The target is a DUF4168 domain-containing protein from Hymenobacteraceae.

Target sequence: MMNTLLKNLLICAGLLLTLAAQGQDLKNNPRLQERLLQVKLREIQKTLMLSDDKMKALTPIYKRYDNEITTIHKNRQVKGQGTNINNLTSEEADKLVVQQLDNAVKMSTVRKNYYSEFKTVLTPQQVMAMFRAEAQIRRRVMMEMRRRLENRTK

Starting nanobody, numbered sequentially rather than by an antibody scheme: QVKLEESGGGLVQAGRSLRLSCAASEHTYPIISMGWFRQAPGKERESVAVIIGSDGIISYADSVKGRFTISRDNAKKTLYLQMNSLKPEDTAVYYCAALLDRDTLEYSWGQGTQVTVSS

The two are predicted to dock like this:
């Protein structure tokens, strides 16, 4: 059986690498954002083993939630991305730490605000599982992008 | 890849109980989720009860809450479904399913076991 999750993750990673190579603003590419949304929705449905009816009810809530999450990521400044921490001044490091903490607060606030809406479709246990599935997808995409970048240098 | 083998189905009177078992073969990849699905004649397959992730988060279909209990014996690599207070509408083929932590998000399915609940 063809690996659908890996295939979707590779497509997303490939789009990220192609856009970066062309100097495109990856945060604002609507094709990539829609692709990532579909990967998340499939992961949620499969991992939680949700019925099609529950998934239909969840999808519009999740799309609005995901748009707010994605907006936080788009507004993130990525100074120091790929930078050796030992090359940062204390002032530069301070700004990055504050930014990371601010983003964590914003992310948690969005999740808290949407929890009441998620509960109209899902149990609290299912919401917990959904948030964990998101974290797994994020980790898998980042790992695949790192692997592809390493392979492209040789 | 994992082979799943269900057992424990049969014909029972309404109000009685059955316990289904699903034995999983050796598998290289961890299981993300395991669960029981059912399909009645002429109907779409539906999720009944699932255990999600290493934390073992359990979820039930509304129609079976309070009557069915899913559990797992990791030592025997076996998934169970205790079905109490059975109703005629529980009549279906019951399937065990597993989702492995690998590249494909496709379930591995058992062959199914028939449960028939008579009035």
């Amino acid at each position: 059986m063809m690996n659908t999750l890996l295939k979707n993750l590779l497509i997303c990673a490939g789009l990220l690498l192609t856009l970066a190579a062309q100097g495109q603003d990856l945060k604002n590419n609507p094709r990539l954002q829609e692709r990532l949304l579909q990967v998340k929705l499939r992961e949620i449905q499969k991992t939680l083993m949700l019925s099609d009816d529950k998934m239909k009810a969840l999808t519009p809530i999740y799309k609005r939630y995901d748009n707010e999450i994605t907006t936080i990521h788009k507004n993130r400044q990525v100074k120091g991305q790929g930078t050796n921490i030992n090359n940062l001044t204390s002032e530069e490091a301070d700004k990055l730490v504050v930014q990371q903490l601010d983003n964590a607060v914003k992310m948690s606030t969005v999740r808290k605000n949407y929890y009441s809406e998620f509960k109209t479709v899902l149990t609290p246990q299912q919401v917990m599982a959904m948030f964990r599935a998101e974290a797994q997808i994020r980790r898998r995409v980042m790992m695949e992008m790192r692997r592809r970048l390493e392979n492209r240098t040789k | 890849q994992v082979k799943l083998e269900e057992s424990g189905g049969g014909l029972v009177q309404a109000g009685r109980s059955l316990r289904l078992s699903c034995a999983a073969s050796e598998h290289t990849y961890p299981i993300i989720s395991m669960g029981w699905f059912r399909q009645a004649p002429g109907k779409e397959r539906e999720s009944v009860a699932v255990i999600i992730g290493s934390d073992g988060i359990i979820s039930y279909a509304d129609s079976v809450k309070g009557r069915f209990t899913i559990s797992r014996d990791n030592a025997k690599k076996t998934l169970y479904l205790q079905m109490n207070s059975l109703k005629p509408e529980d009549t279906a083929v019951y399937y065990c399913a597993a989702l492995l932590d690998r590249d494909t998000l496709e379930y591995s399915w058992g062959q199914g076991t028939q449960v028939t609940v008579s009035s």

All structures and binding outcomes here are computed predictions, not measurements.

## Round 1: positions 34 and 97

Binder Met34 in CDR1 and Ala97 in CDR3 both graze target Met49. Is the variant with p.Met34Lys and p.Ala97Tyr a stronger binder?

Result: No, it is predicted to be weaker, and the starting design remains the current lead. No reliable pose emerges. Added charge or bulk may disturb the binder beside target Met49.

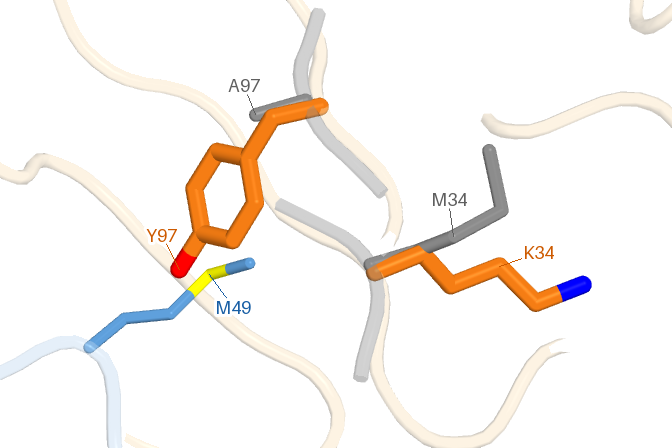
Edits p.Met34Lys and p.Ala97Tyr near target Met49, overlaid on the earlier pose, with old side chains gray, new ones orange and target residues blue. In every panel, a dashed line is a polar contact in that particular model; the text counts only contacts that most of the models share.

## Round 2: positions 52 and 59

In CDR2, Ile52 rests against target Thr47, Leu48 and Ala129, while Ser59 hydrogen-bonds to target Gln126. Do p.Ile52Met and p.Ser59Asn leave the target bound more firmly?

Result: Yes, far more firmly in the prediction, and both enter the current lead. The binder shifts: Met52 contacts target Leu48, Gln126 and Ala129, while Asn59 hydrogen-bonds to target Thr123 and still touches Gln126. Binder Asp101 loses its salt bridge to target Arg140. Flexible methionine and a longer polar side chain may fit better, but their contributions cannot be separated.

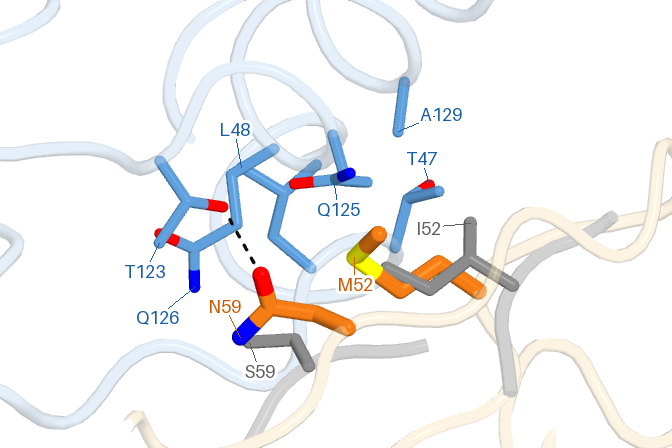
Edits p.Ile52Met and p.Ser59Asn with target Thr47, Leu48, Thr123, Gln126 and Ala129.

## Round 3: positions 52 and 59

Binder Met52 lies against target Leu48, Gln126 and Ala129, and Asn59 bonds to target Thr123. Do p.Met52Arg and p.Asn59Ser give better affinity?

Result: No, predicted affinity is far poorer, and both are dropped. The binder finds no convincing placement. Serine was tolerated in the starting design, so a charge against this partly hydrophobic patch is a plausible cause, though untested alone.

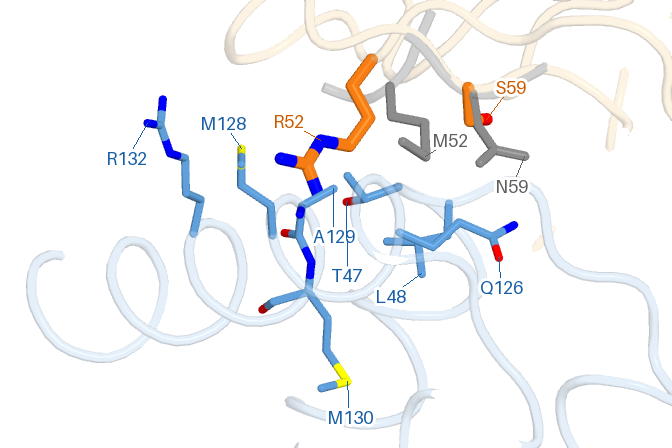
Edits p.Met52Arg and p.Asn59Ser overlaid on the earlier pose, near target Leu48, Gln126 and Ala129.

## Round 4: positions 53 and 98

Gly53 in CDR2 brushes target Thr47, and Ala98 in CDR3 brushes target Met49. Is the variant with p.Gly53Asn and p.Ala98Gly expected to keep, gain or lose binding?

Result: It is likely to lose a great deal, so the current lead stands. The pose becomes uncertain. Replacing one glycine and introducing another could alter the loop shapes.

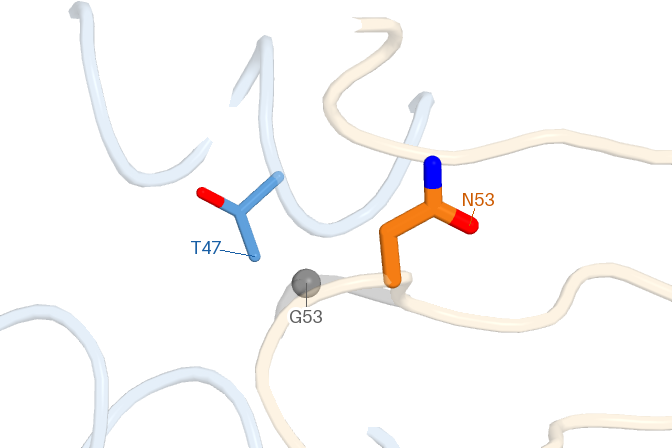
Edit p.Gly53Asn overlaid on the earlier pose, beside target Thr47.

## Round 5: positions 55 and 99

Asp55 in CDR2 forms a salt bridge with target Arg132, and Leu99 in CDR3 leans on target Lys46. What binding outcome is expected from p.Asp55Trp and p.Leu99Val?

Result: Binding is likely improved, and both join the current lead. Trp55 spreads over target Thr47, Arg132, Ala133 and Gln136, while Val99 touches target Lys46 and Met49. Together, their broader packing may outweigh losing the salt bridge and binder Ser54's hydrogen bond to target Gln136.

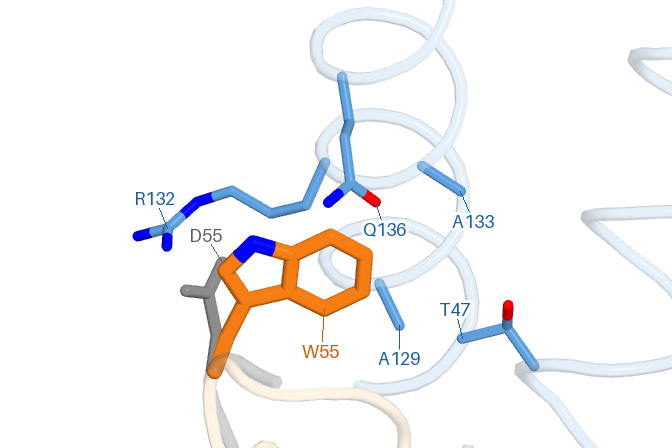
Edit p.Asp55Trp with target Thr47, Arg132, Ala133 and Gln136.

## Round 6: positions 100 and 104

In CDR3, Leu100 lightly touches target Lys46, and Thr104 skims target Arg42 and Lys46. Which direction does binding move with p.Leu100Tyr and p.Thr104Ser?

Result: Upward in the prediction, and both are carried forward. Tyr100 makes no lasting contact, and Ser104 only grazes target Arg140. The benefit may come from a resettled loop: binder Asp103 gains a backbone hydrogen bond to target Arg140, while binder Leu105 gains one to target Lys46 and packs against Glu43. Binder Trp55 lets go of target Gln136.

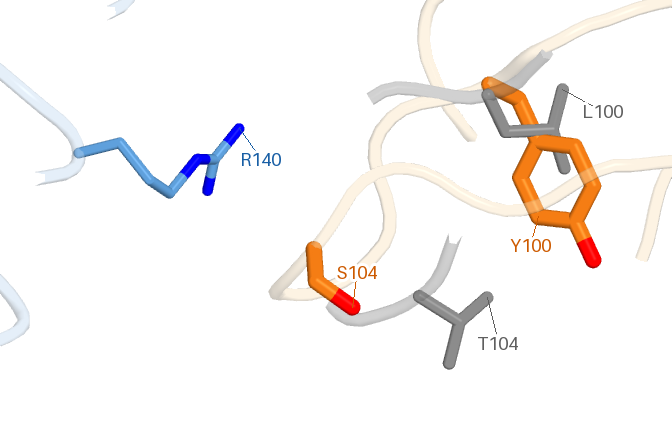
Edits p.Leu100Tyr and p.Thr104Ser with target Arg140, the old binder overlaid on the new pose.

## Round 7: positions 32 and 107

Ile32 in CDR1 skims target Thr47 and Gln136, while Tyr107 in CDR3 covers target Lys46 and Met49. Do p.Ile32Pro and p.Tyr107Leu make a stronger binder?

Result: No, a weaker one is predicted, and neither is kept. Pro32 has no stable contact, Leu107 retains only target Met49, and CDR3 loses its bonds to target Arg140. Leucine may lack the aromatic ring's reach.

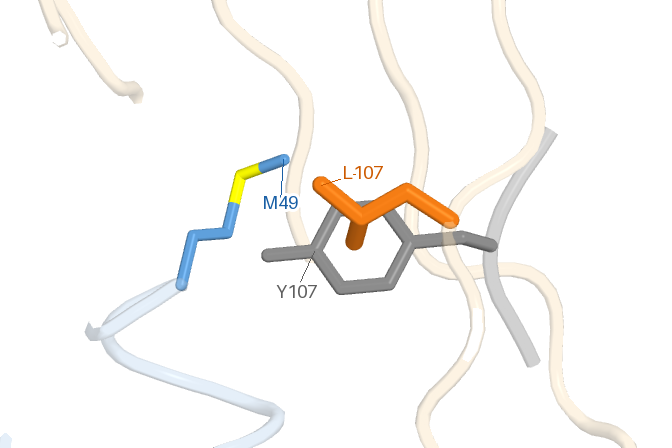
Edit p.Tyr107Leu with target Met49, the old binder overlaid on the new pose.

## Round 8: positions 33 and 107

Ser33 in CDR1 hydrogen-bonds to the backbone of target Thr47 and touches Met49; binder Tyr107 spans target Lys46 and Met49. Do p.Ser33Thr and p.Tyr107Ala hold the target more firmly?

Result: No, less firmly as modelled, so the current lead stays. Thr33 preserves serine's contacts and adds packing against target Thr47, but Ala107 no longer engages the target. As in round 7, the missing ring is a possible explanation.

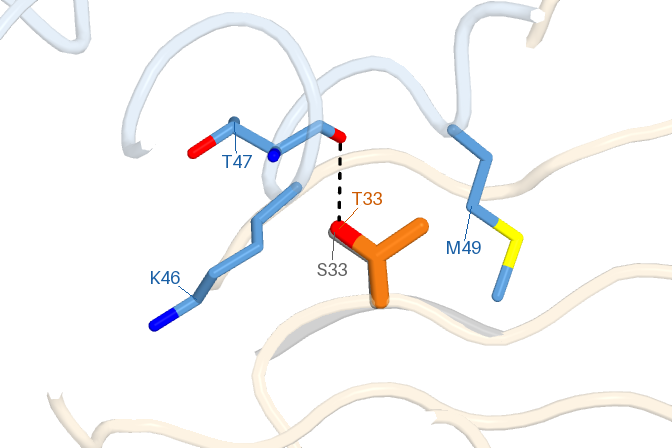
Edit p.Ser33Thr with target Lys46, Thr47 and Met49.

## Round 9: positions 57 and 104

Ile57 in CDR2 sits against target Gln125, Met128 and Ala129, and binder Ser104 grazes target Arg140. Do p.Ile57Phe and p.Ser104Thr improve affinity?

Result: No, computed affinity is poorer, and both are discarded. Phe57 trades target Gln125 for Arg132, Thr104 brushes target Asn3 and Leu5, and binder Asp103 loses its backbone bond to target Arg140. Either a poorly fitting ring or a displaced CDR3 could be responsible.

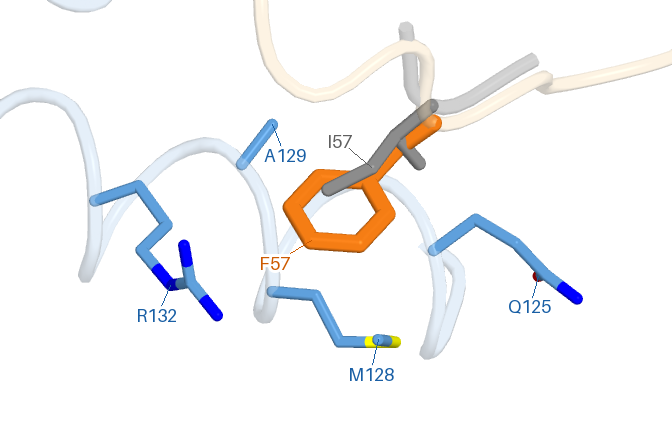
Edit p.Ile57Phe with target Gln125, Met128, Ala129 and Arg132.

## Round 10: positions 57 and 59

Binder Ile57 contacts target Gln125, Met128 and Ala129, while Asn59 hydrogen-bonds to target Thr123. Should p.Ile57Tyr and p.Asn59His keep, gain or lose binding?

Result: They are likely to lose binding and are not adopted. Tyr57 hydrogen-bonds to target Arg132 but, like phenylalanine, leaves Gln125. His59 touches target Thr123 and Gln126 without the hydrogen bond. The rings may fit these sites less well than the smaller side chains.

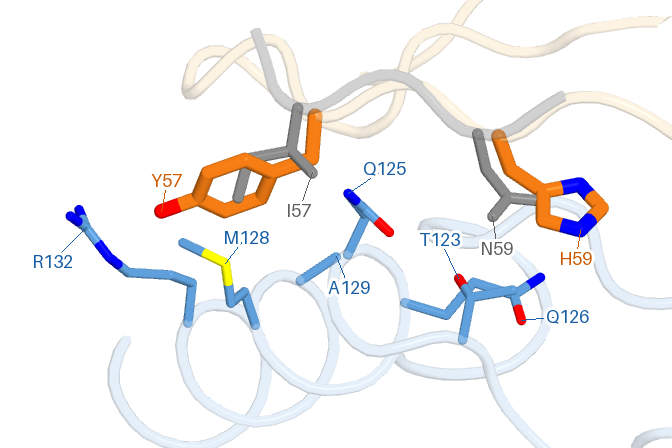
Edits p.Ile57Tyr and p.Asn59His with target Thr123, Gln125, Gln126, Met128, Ala129 and Arg132.

## Round 11: positions 97 and 106

In CDR3, Ala97 just reaches target Met49, and Glu106 just reaches target Lys46. How are p.Ala97Phe and p.Glu106Gln expected to compare with the current lead?

Result: Binding is likely much impaired, and neither is retained. Phe97 presses against target Met49 while binder Tyr107 loses that contact, suggesting crowding. Gln106 makes no steady contact and lacks the charge that could attract target Lys46.

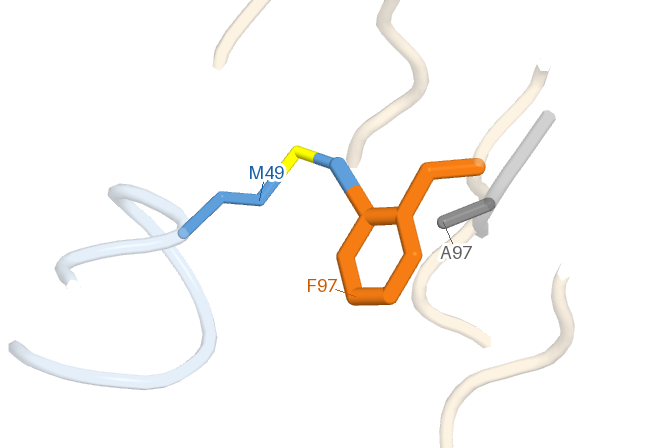
Edit p.Ala97Phe with target Met49.

## Round 12: positions 33 and 34

Binder Ser33 bonds to the backbone of target Thr47, and both it and Met34 touch target Met49, the latter faintly. Which way does binding move with p.Ser33Asp and p.Met34Leu?

Result: Sharply downward in the prediction, leaving the current lead unchanged. No dependable pose remains. Aspartate lacks serine's hydrogen-bond-donating hydroxyl, and leucine could disturb the binder's own packing.

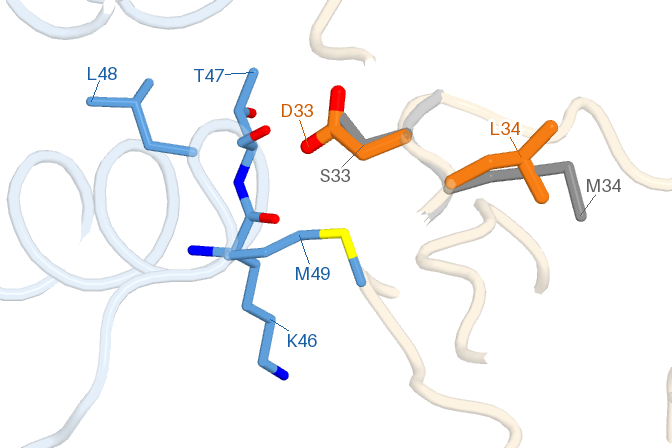
Edits p.Ser33Asp and p.Met34Leu overlaid on the earlier pose, near target Thr47 and Met49.

## Round 13: positions 33 and 104

Binder Ser33 engages target Thr47 and Met49, while Ser104 lies at the edge of target Arg140. Is the variant with p.Ser33Gly and p.Ser104Asp a stronger binder?

Result: No, it is predicted to be far weaker and is set aside. Its placement is unresolved. Glycine removes the hydroxyl at 33, which may matter, although Asp104 could also unsettle CDR3.

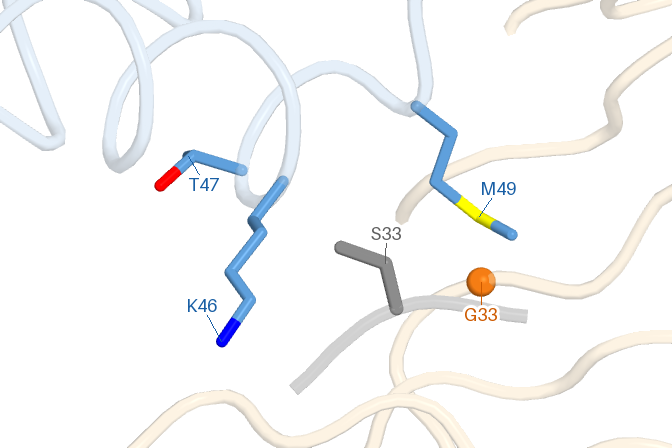
Edit p.Ser33Gly with target Lys46, Thr47 and Met49.

## Round 14: positions 59 and 99

Binder Asn59 hydrogen-bonds to target Thr123, and Val99 nestles against target Lys46 and Met49. Do p.Asn59His and p.Val99Ala leave the target bound more firmly?

Result: No, the predicted hold is looser, and both are dropped. His59 again lacks the bond to target Thr123, Ala99 reaches only target Lys46, and CDR3's backbone bonds rearrange. Lost hydrogen bonding and thinner packing may both contribute.

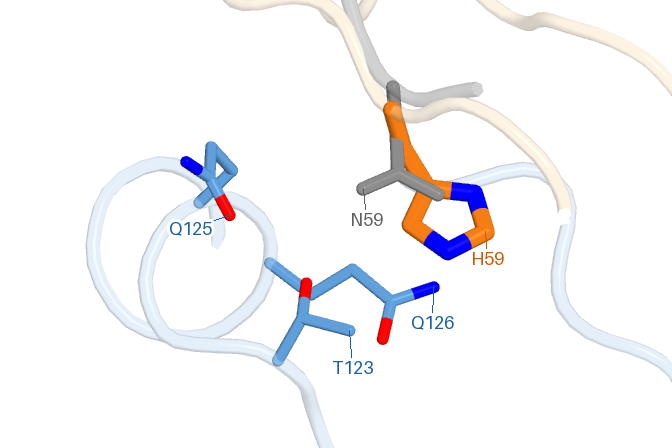
Edit p.Asn59His with target Thr123, Gln125 and Gln126.

## Round 15: positions 33 and 52

Binder Ser33 bonds to the backbone of target Thr47, and Met52 contacts target Leu48, Gln126 and Ala129. Do p.Ser33Glu and p.Met52Asp give better affinity?

Result: No, expected affinity is far poorer, and the current lead stands. No trustworthy pose is found. Burying acidic groups against a backbone carbonyl and nonpolar side chains is probably costly.

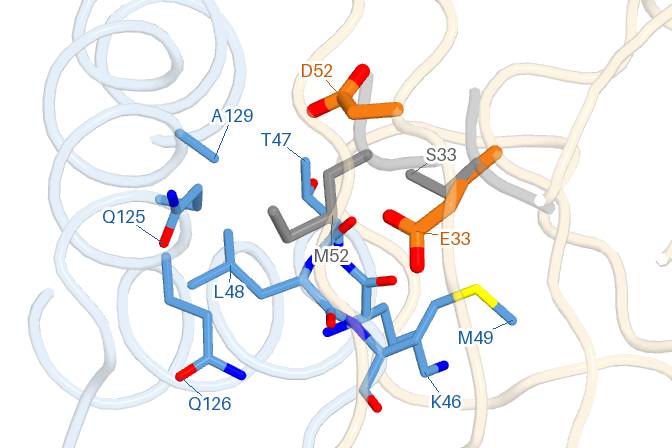
Edits p.Ser33Glu and p.Met52Asp overlaid on the earlier pose, near target Thr47, Leu48, Met49, Gln126 and Ala129.

## What the target wants

The best design comes from round 6 and carries p.Ile52Met, p.Asp55Trp, p.Ser59Asn, p.Leu99Val, p.Leu100Tyr and p.Thr104Ser. It is predicted to bind far better than the start, with a confidently modelled interface.

Final sequence: QVKLEESGGGLVQAGRSLRLSCAASEHTYPIISMGWFRQAPGKERESVAVIMGSWGIINYADSVKGRFTISRDNAKKTLYLQMNSLKPEDTAVYYCAAVYDRDSLEYSWGQGTQVTVSS

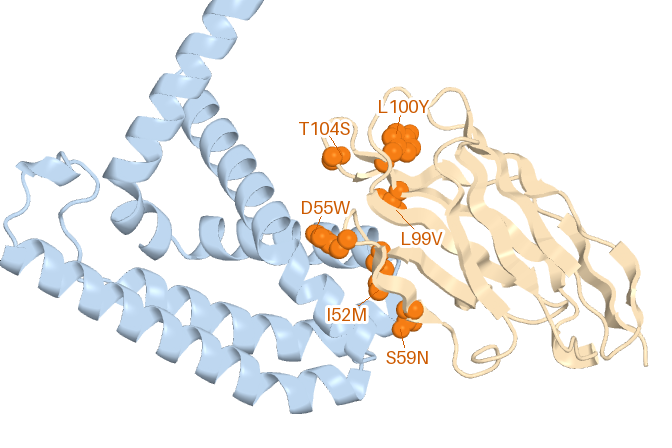
The final complex, with the target pale blue, the binder pale orange and side chains that differ from the start as orange spheres.

Around target Lys46 to Met49, the predictions favor a small hydroxyl side chain at binder 33 to bond with the target backbone. Binder Phe37, Val50, Val99 and aromatic Tyr107 supply hydrophobic cover for target Met49.

Along target Thr123 to Ala133, they favor flexible, nonpolar Met52, broad Trp55, branched Ile57 and hydrogen-bonding Asn59 in the binder. In CDR3, Asp101 and the backbone of Asp103 hold target Arg140, while Leu105 meets target Glu43 and Lys46. Binder Tyr100 and Ser104 may support this arrangement indirectly.

The predictions discourage charge at binder 33 or 52, glycine at 33, rings at 57, 59 or 97, and smaller side chains replacing Val99 or Tyr107. Because every edit came paired with another, these preferences are inferences about individual positions.